Biochemist: An exposed phenylalanine juts from a short helix at this site, beside a hydrophobic pocket flanked by arginines. The target is a peptidyl-prolyl cis-trans isomerase: MRRLAFVASIIGAIMSMDTSGAAAADPENTLYMDLASGRVVIDLRPDLAPKHVARIKELTREGFYNGVVFHRVIEGFMAQTGDPTGTGRGGSGQKIDAEFSNTNYGRGTVGMARSQSPNSGDSQFFICFKDCSFLNGQYTVWAQVSEGMELVDGIKRGEPPSDPDQIVKMQVAADAK

The starting design is a 63-residue minibinder: SLRELLMEFFKDLLGGSGDDDEDVPEIGAKNIVNNIKKMNEKQLYNLRETFKDEFEKFLKKLQ

Here is the predicted structure of the unmutated complex.
Amino acid sequence: MRRLAFVASIIGAIMSMDTSGAAAADPENTLYMDLASGRVVIDLRPDLAPKHVARIKELTREGFYNGVVFHRVIEGFMAQTGDPTGTGRGGSGQKIDAEFSNTNYGRGTVGMARSQSPNSGDSQFFICFKDCSFLNGQYTVWAQVSEGMELVDGIKRGEPPSDPDQIVKMQVAADAK
Amino acid sequence: SLRELLMEFFKDLLGGSGDDDEDVPEIGAKNIVNNIKKMNEKQLYNLRETFKDEFEKFLKKLQ
Repeated sequence: MRRLAFVASIIGAIMSMDTSGAAAADPENTLYMDLASGRVVIDLRPDLAPKHVARIKELTREGFYNGVVFHRVIEGFMAQTGDPTGTGRGGSGQKIDAEFSNTNYGRGTVGMARSQSPNSGDSQFFICFKDCSFLNGQYTVWAQVSEGMELVDGIKRGEPPSDPDQIVKMQVAADAK
Repeated sequence: SLRELLMEFFKDLLGGSGDDDEDVPEIGAKNIVNNIKKMNEKQLYNLRETFKDEFEKFLKKLQ
């Protein structure tokens, strides 16, 4: 209650709002995934999946994910995206070795899609709508949604949806000015 | 059994795309079914509860 002094000293000058909270103050490990409905904030987990995080950031900086549709969205389960062809068969053409961990798949957990081979993750990823713990240990966790999960909840369902939502823009937060 | 029904449920949910291509990046039914084979009874009931509405709809399709 006696904290109301000094409002003018911090706010606005350094875009502190974009780095609010200590956990969100790591812009090199934060993604902005902009949907038509608003911004989803995703915290990268390089501690769990350093190769996946590095590749995702590389693809993001190349604009690879911009305009990519959510082509496989299963009600009560997850939303899948990251194929620029929108068919589910495509990717970047560069596979990443598995980085499995004991991390629990919960609401907003982001994992890497793959074929039957464990070392076949490429660019397609999924976001769990709710508890996905039955995936634990079988898909690489590389991130967690920290803000805007309600926007993810609104992604149109279907395999594929008849009028799919898309990633309007993906951006590493450090690149957003 | 609940295990067998859950295995069939996930085959229907994930394999019903009309595309059985093993090279497609996805969350594959085979991986999930293999995990279900290893689950204990508590894990199976938790999985059923997680997908309660979807599983109920699936069971109605079997009738």

How do they fit together?

Structural biologist: All the structures and binding effects here are computed predictions, not measurements. That phenylalanine is the target's Phe134, surrounded by binder residues Phe10, Ile32, Met39, Leu47 and Phe51. A long binder loop crosses the site, placing Pro25 against the target's Ala113 and Gln124, and Ile27 in its pocket of Phe77, Met78, Phe126, Leu135 and Tyr139. Any residue numbered above 63 belongs to the target, and the others I mention are the binder's. Each variant is built on the template, meaning the best design so far.

Biochemist: Would Phe10His + Pro25Ala + Asn35Gln be worth keeping?

Structural biologist: No, predicted binding declines. In the template, Phe10 rests on the target's Phe134, Pro25 fits against Ala113 and Gln124, and Asn35 hydrogen-bonds to the Phe134 backbone. The variant cannot be placed reliably, so its new contacts are unknown, and no single substitution can be blamed.

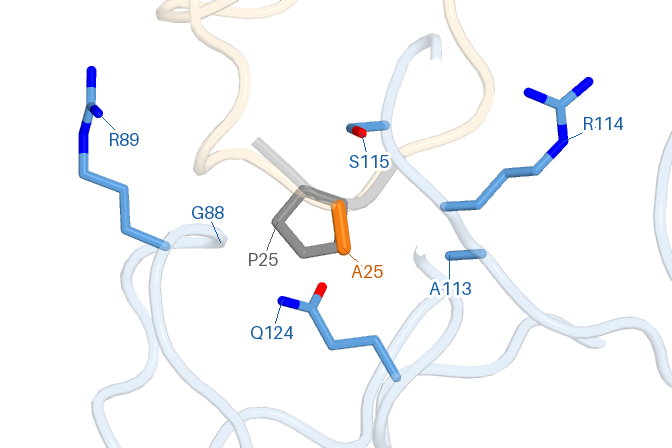
Pro25Ala is shown with the old side chain gray, the new one orange, and target residues including Ala113, Arg114 and Gln124 blue. These views use one predicted model apiece and draw its polar contacts as dashes; a bond that most other predictions lack is treated as absent in the text.

Biochemist: Imagine a version differing only by Ile32Phe. How would its affinity compare?

Structural biologist: It is predicted to be far lower. Ile32 nestles against the target's Phe134 and Leu135. No trustworthy arrangement emerges with phenylalanine, but a reasonable inference is that its rigid ring is too bulky for that space.

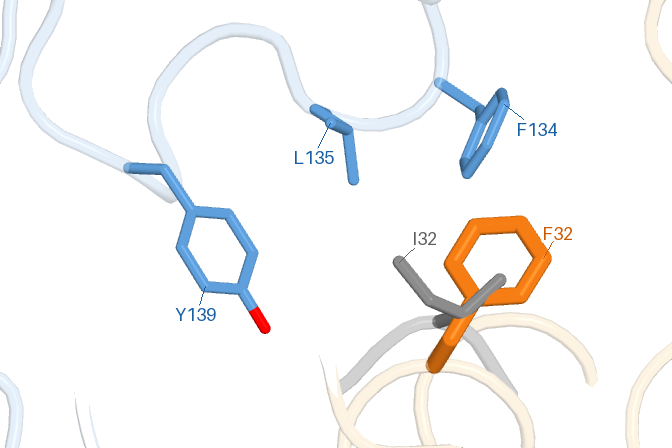
Ile32Phe is shown beside target residues Phe134, Leu135 and Tyr139.

Biochemist: Would Glu26Arg hurt how the binder sticks?

Structural biologist: No, it is expected to help, and this becomes the template. Position 26 keeps its backbone hydrogen bond with the target's Arg114, and the arginine now lies against Arg72. That brings two positive charges close, but arginines can stack, so the added packing may outweigh the repulsion.

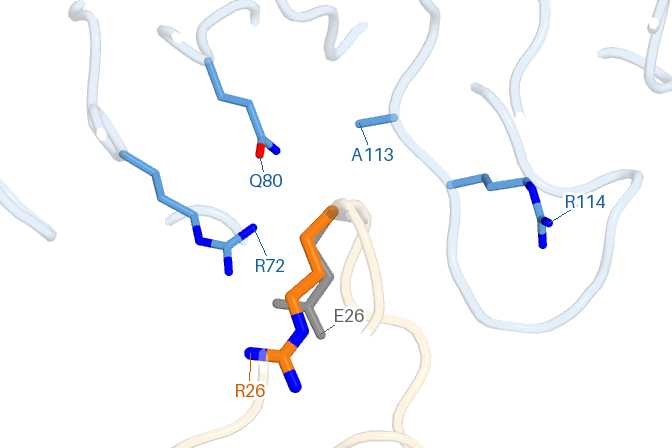
Glu26Arg is shown with target residues Arg72, Gln80, Ala113 and Arg114.

Biochemist: Can Ile32Val + Phe51Met + Glu54Lys be regarded as beneficial?

Structural biologist: Yes, modelled binding improves, and all three carry forward. Val32 and Met51 still touch the target's Phe134, while giving up Leu135 and Phe77 respectively. Position 54 trades a salt bridge with Lys130 for packing against Glu75. The binder's Asn31 gains a hydrogen bond to Arg114, and Asn35 gains one to the Asn136 backbone. Slimmer side chains may let the second helix settle better, though their share is not isolated.

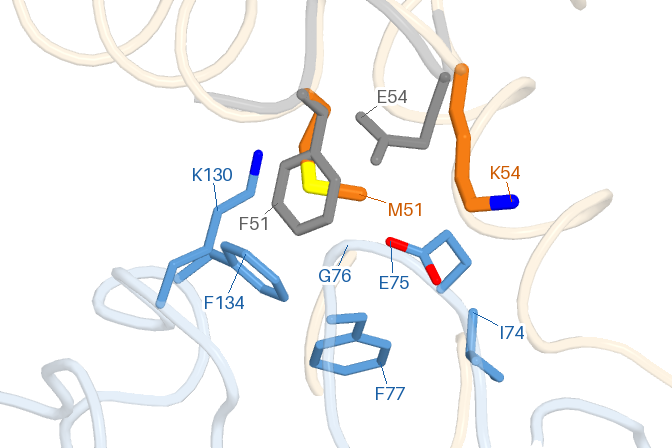
Phe51Met + Glu54Lys is shown with target residues including Glu75, Phe77, Lys130 and Phe134.

Biochemist: Does Arg26Ser + Ile27Val + Asn31Asp raise, lower or preserve binding?

Structural biologist: It lowers predicted binding sharply. Ser26 loses the packing against the target's Arg72, and Val27 no longer reaches Met78, although its backbone bonds to Arg72. The binder's Met51 also leaves Phe134. Asp31 forms a salt bridge with Arg114, which apparently cannot make up for the lost packing.

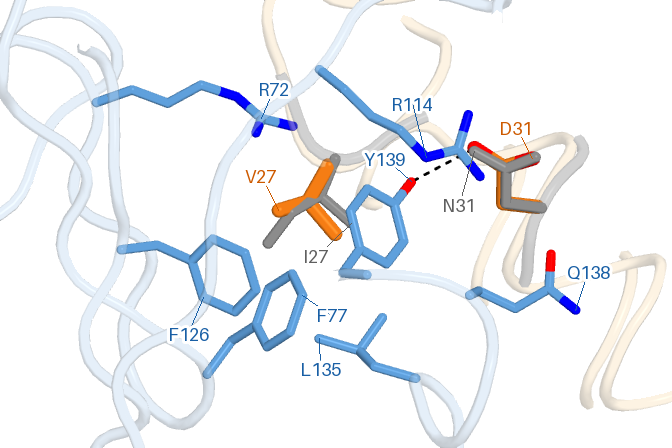
Ile27Val + Asn31Asp is shown with target residues including Phe77, Arg114, Phe126 and Tyr139.

Biochemist: If Gly28Arg + Asn34Lys were adopted, would it be worth keeping?

Structural biologist: Yes, computed binding improves, so both join the template. Arg28 retains glycine's backbone hydrogen bond to the target's Tyr139 and adds a side chain against Gln116. The binder's Glu22 also pairs its backbone with Gln116, though a few contacts elsewhere drop away. Position 34 goes from no lasting contact to grazing Gln138, making Arg28 the likelier contributor.

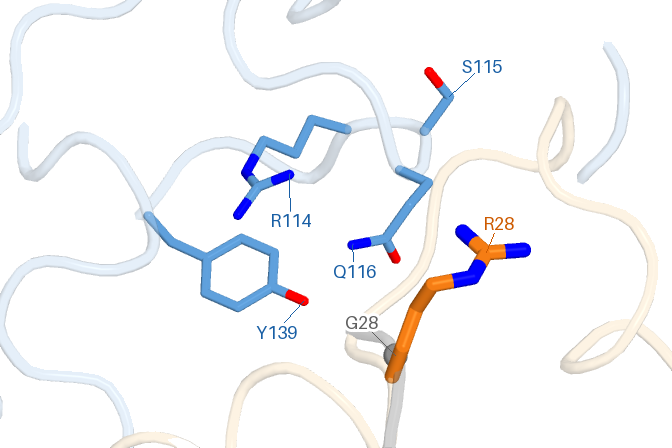
Gly28Arg is shown with target residues Arg114, Ser115, Gln116 and Tyr139.

Biochemist: How would affinity compare with Glu22Pro + Val24Glu + Asn31Asp?

Structural biologist: It is predicted to be higher, and this is the new template. Pro22 keeps the contacts with the target's Gln116 and may stiffen the loop. Glu24 touches Gly88 as well as Arg89, putting an acid near a positive charge. Asp31 gives up a hydrogen bond to Gln116 and forms a salt bridge with Arg114. Since Asn31Asp also appears in the earlier losing variant, its companions there probably caused that loss.

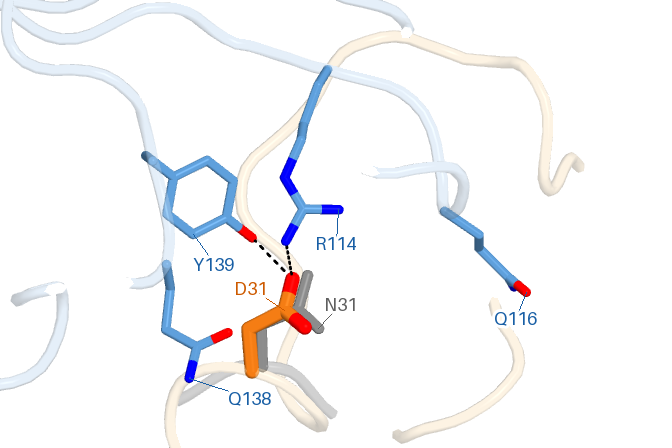
Asn31Asp is shown with target residues Arg114, Gln116, Gln138 and Tyr139.

Biochemist: Would Lys34Tyr weaken the binder's hold?

Structural biologist: No, the prediction shows no real effect, and Lys34 stays. Either side chain only brushes the target's Gln138, so the ring seems to have little to grip.

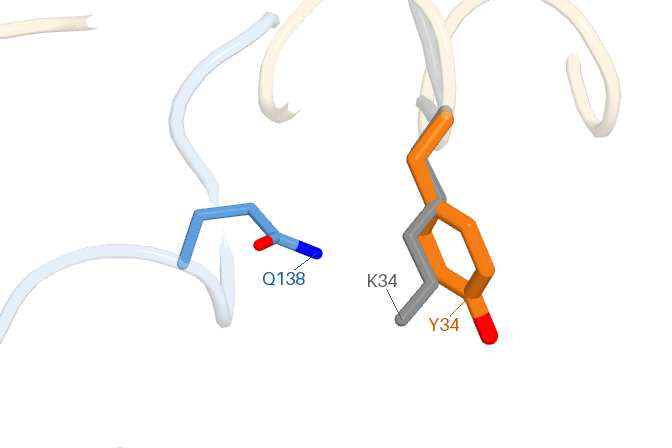
Lys34Tyr is shown beside target residue Gln138.

Biochemist: Is Leu13Ala + Pro22Thr + Asp23Ser beneficial for engaging the target?

Structural biologist: No, it is modelled as detrimental. Ala13 loses leucine's faint contacts with the target's Arg72, Ile74 and Phe77. Thr22 keeps proline's interactions with Gln116, and position 23 still skims Ser115. These small differences hardly explain the decline, though a floppier loop is one possibility.

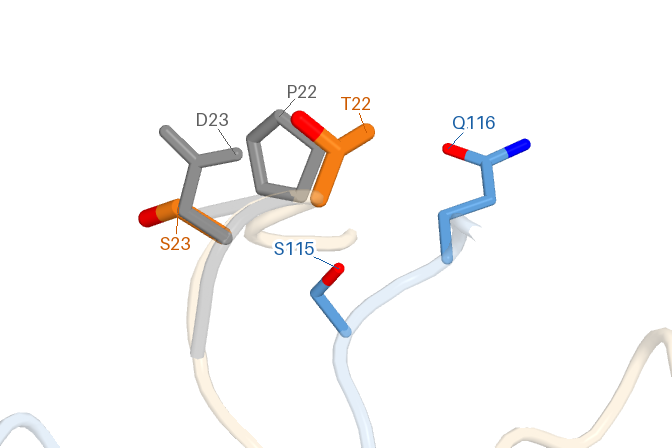
Pro22Thr + Asp23Ser is shown with target residues Ser115 and Gln116.

Biochemist: Does Arg28Tyr raise, lower or preserve binding?

Structural biologist: It preserves predicted binding, so the template keeps Arg28. Tyrosine loses arginine's hydrogen bond to the target's Arg114 backbone, but still lies along Ser115 and Gln116 and bonds through its backbone to Tyr139. Covering that surface may matter more than charge.

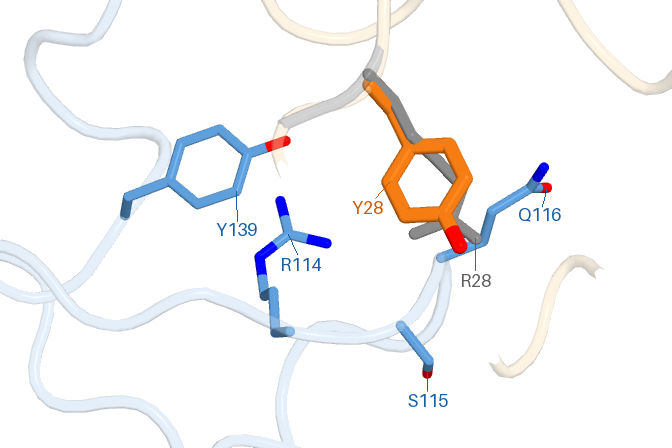
Arg28Tyr is shown with target residues Arg114, Ser115, Gln116 and Tyr139.

Biochemist: Would Asp23Glu be worth adopting?

Structural biologist: Not especially; computed binding barely changes, and Asp23 remains. Both acids make only glancing contact with the target's Ser115, and the extra length finds no new partner.

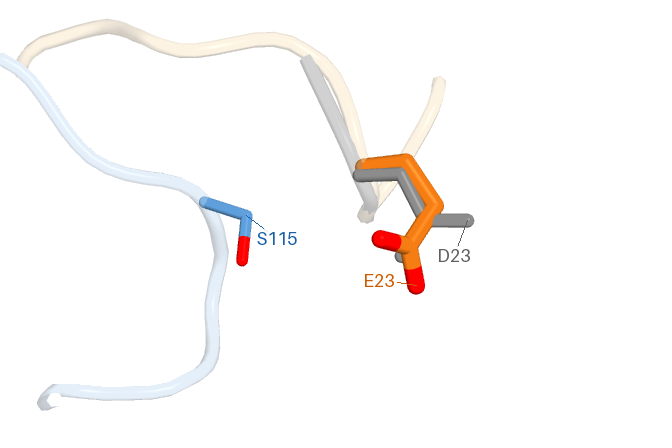
Asp23Glu is shown beside target residue Ser115.

Biochemist: Picture the template with Phe10Tyr + Leu14Val + Pro25Asn. Where would its affinity stand?

Structural biologist: Lower, by prediction. In the first helix, Tyr10 and Val14 still meet the target's Phe134 and Phe77. Asn25 keeps proline's contacts and adds a backbone bond with Gly88. Elsewhere, Glu24 leaves Arg89 and Thr50 leaves Asp131. Proline's ring may hold the loop in a shape that suits the site, but the contacts do not single out a cause.

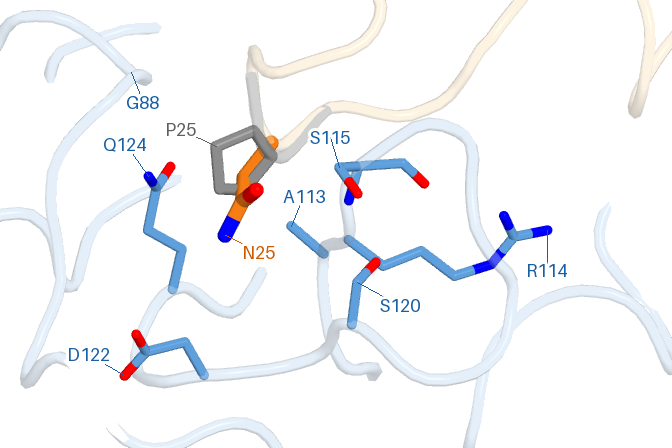
Pro25Asn is shown with target residues including Gly88, Ala113, Arg114 and Gln124.

Biochemist: Would Asp21Asn + Asp23Leu + Asp31Asn hurt binding?

Structural biologist: Yes, it is predicted to hurt badly. Positions 21 and 23 remain marginal, near the target's Arg89 and Ser115. Asn31 replaces the Arg114 salt bridge with a hydrogen bond, and the binder's Arg28 loses its bond to the Arg114 backbone. The lost salt bridge is a plausible cause, but removing three acids near an arginine-rich site could also weaken longer-range attraction.

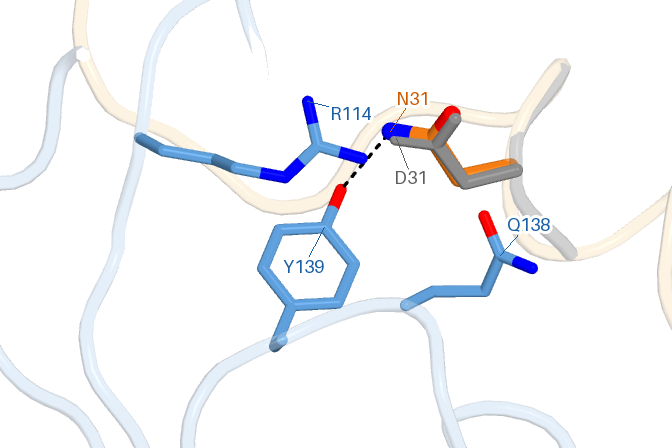
Asp31Asn is shown with target residues Arg114, Gln138 and Tyr139.

Biochemist: Can Lys30Glu + Asn35Phe + Thr50Ala be counted as beneficial?

Structural biologist: No, it is computed to be strongly detrimental. Asn35, in the second helix, hydrogen-bonds to the target's Gln138 and to the backbone of Phe134 and Asn136. Phenylalanine can lean on that stretch but cannot make those bonds. Ala50 loses packing against Lys130, while Glu30 gains a hydrogen bond to Gln116. The missing Asn35 bonds look the likeliest explanation.

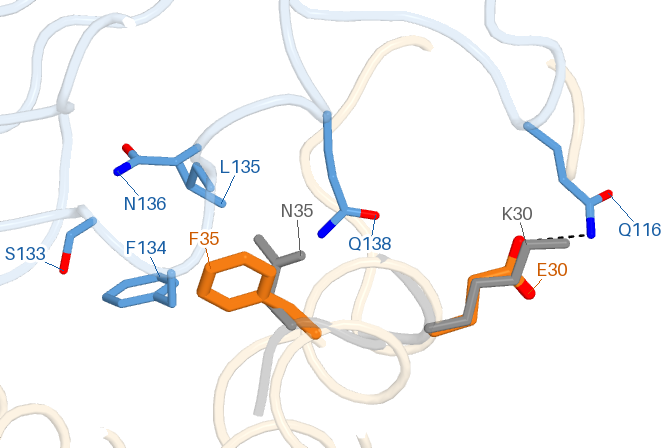
Asn35Phe + Lys30Glu is shown with target residues including Gln116, Phe134, Asn136 and Gln138.

Biochemist: Does Asp23Gly + Asn35Leu + Met51Pro raise, lower or preserve binding?

Structural biologist: It greatly lowers modelled binding. Leu35 touches the target's Phe134 and Leu135, again without asparagine's hydrogen bonds. Pro51 meets Gly76 instead of Phe134 and may distort the third helix, where Thr50 and Lys54 also lose contacts. Gly23 stays peripheral. Either the lost bonds or the proline could account for the drop.

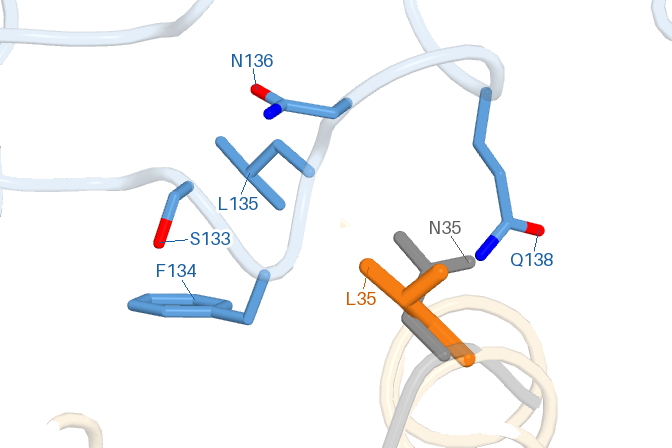
Asn35Leu is shown with target residues including Phe134, Leu135, Asn136 and Gln138.

Biochemist: Would Leu14Thr + Lys54Glu be worth keeping?

Structural biologist: Not especially; expected binding is about the same, and the template stands. Thr14 still rests on the target's Phe77, and its backbone bonds to Arg72. Position 54 leaves its packing against Ile74 and Glu75 for Gly76 and regains the salt bridge with Lys130, but its acid now sits near Glu75. Attraction and repulsion may roughly cancel.

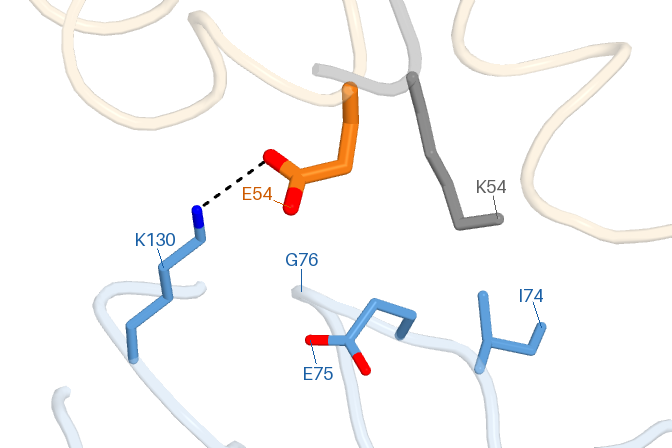
Lys54Glu is shown with target residues Ile74, Glu75, Gly76 and Lys130.

Biochemist: Imagine Leu14Gln + Glu24Thr + Asn35Thr. How would affinity compare?

Structural biologist: It is predicted to be much lower. Gln14 exchanges packing on the target's Phe77 for a hydrogen bond to Arg72, and Thr24 only grazes Gly88 and Arg89. Thr35 keeps the bonds to Phe134 and Gln138 but misses the Asn136 backbone. Each position gives something up, so the loss may be shared.

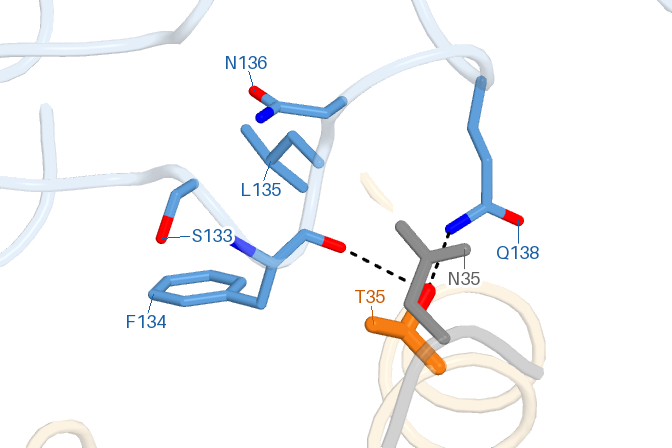
Asn35Thr is shown with target residues including Phe134, Asn136 and Gln138.

Biochemist: Which design comes out best overall?

Structural biologist: The one carrying Glu22Pro + Val24Glu + Glu26Arg + Gly28Arg + Asn31Asp + Ile32Val + Asn34Lys + Phe51Met + Glu54Lys. Its predicted binding is far better than the starting design's, and its interface is modelled with confidence. The sequence is: SLRELLMEFFKDLLGGSGDDDPDEPRIRAKDVVKNIKKMNEKQLYNLRETMKDKFEKFLKKLQ

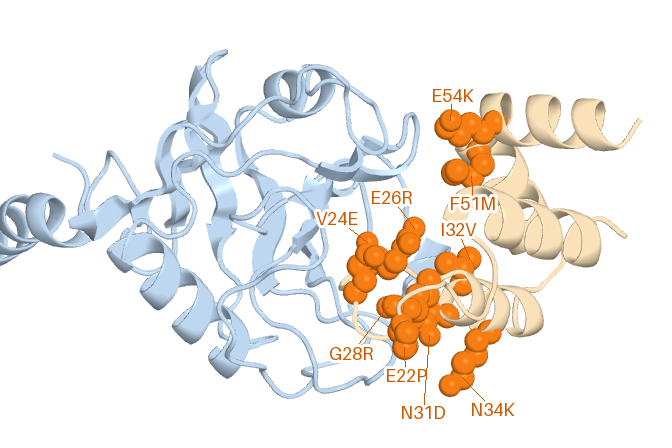
The whole final complex is shown with the target pale blue, the binder pale orange, and side chains that differ from the start as orange spheres.

Biochemist: So what does this target want from a binder?

Structural biologist: The predictions favor a loop that hydrogen-bonds through its backbone to the target's Gln80, Arg114 and Gln116, with Pro25 seated against Ala113 and Ile27 filling the hydrophobic pocket. They favor arginine at 26 and a large side chain at 28, where tyrosine serves about as well as arginine. Acids at 24 and 31 appear to suit the target's Arg89 and Arg114, and proline at 22 may steady the loop, though these come only in combination.

Around the target's Phe134, they favor a hydrophobic collar of Phe10, Val32, Met39, Leu47 and Met51, with Asn35 bonding to the adjacent target backbone. Positions 34 and 54 seem more forgiving. Avoid a bulky ring at 32, and be wary of shortening Ile27, stripping the acids or putting proline in the third helix. Keep Pro25 and Asn35: every variant replacing either is predicted to bind worse, although neither is ever changed alone.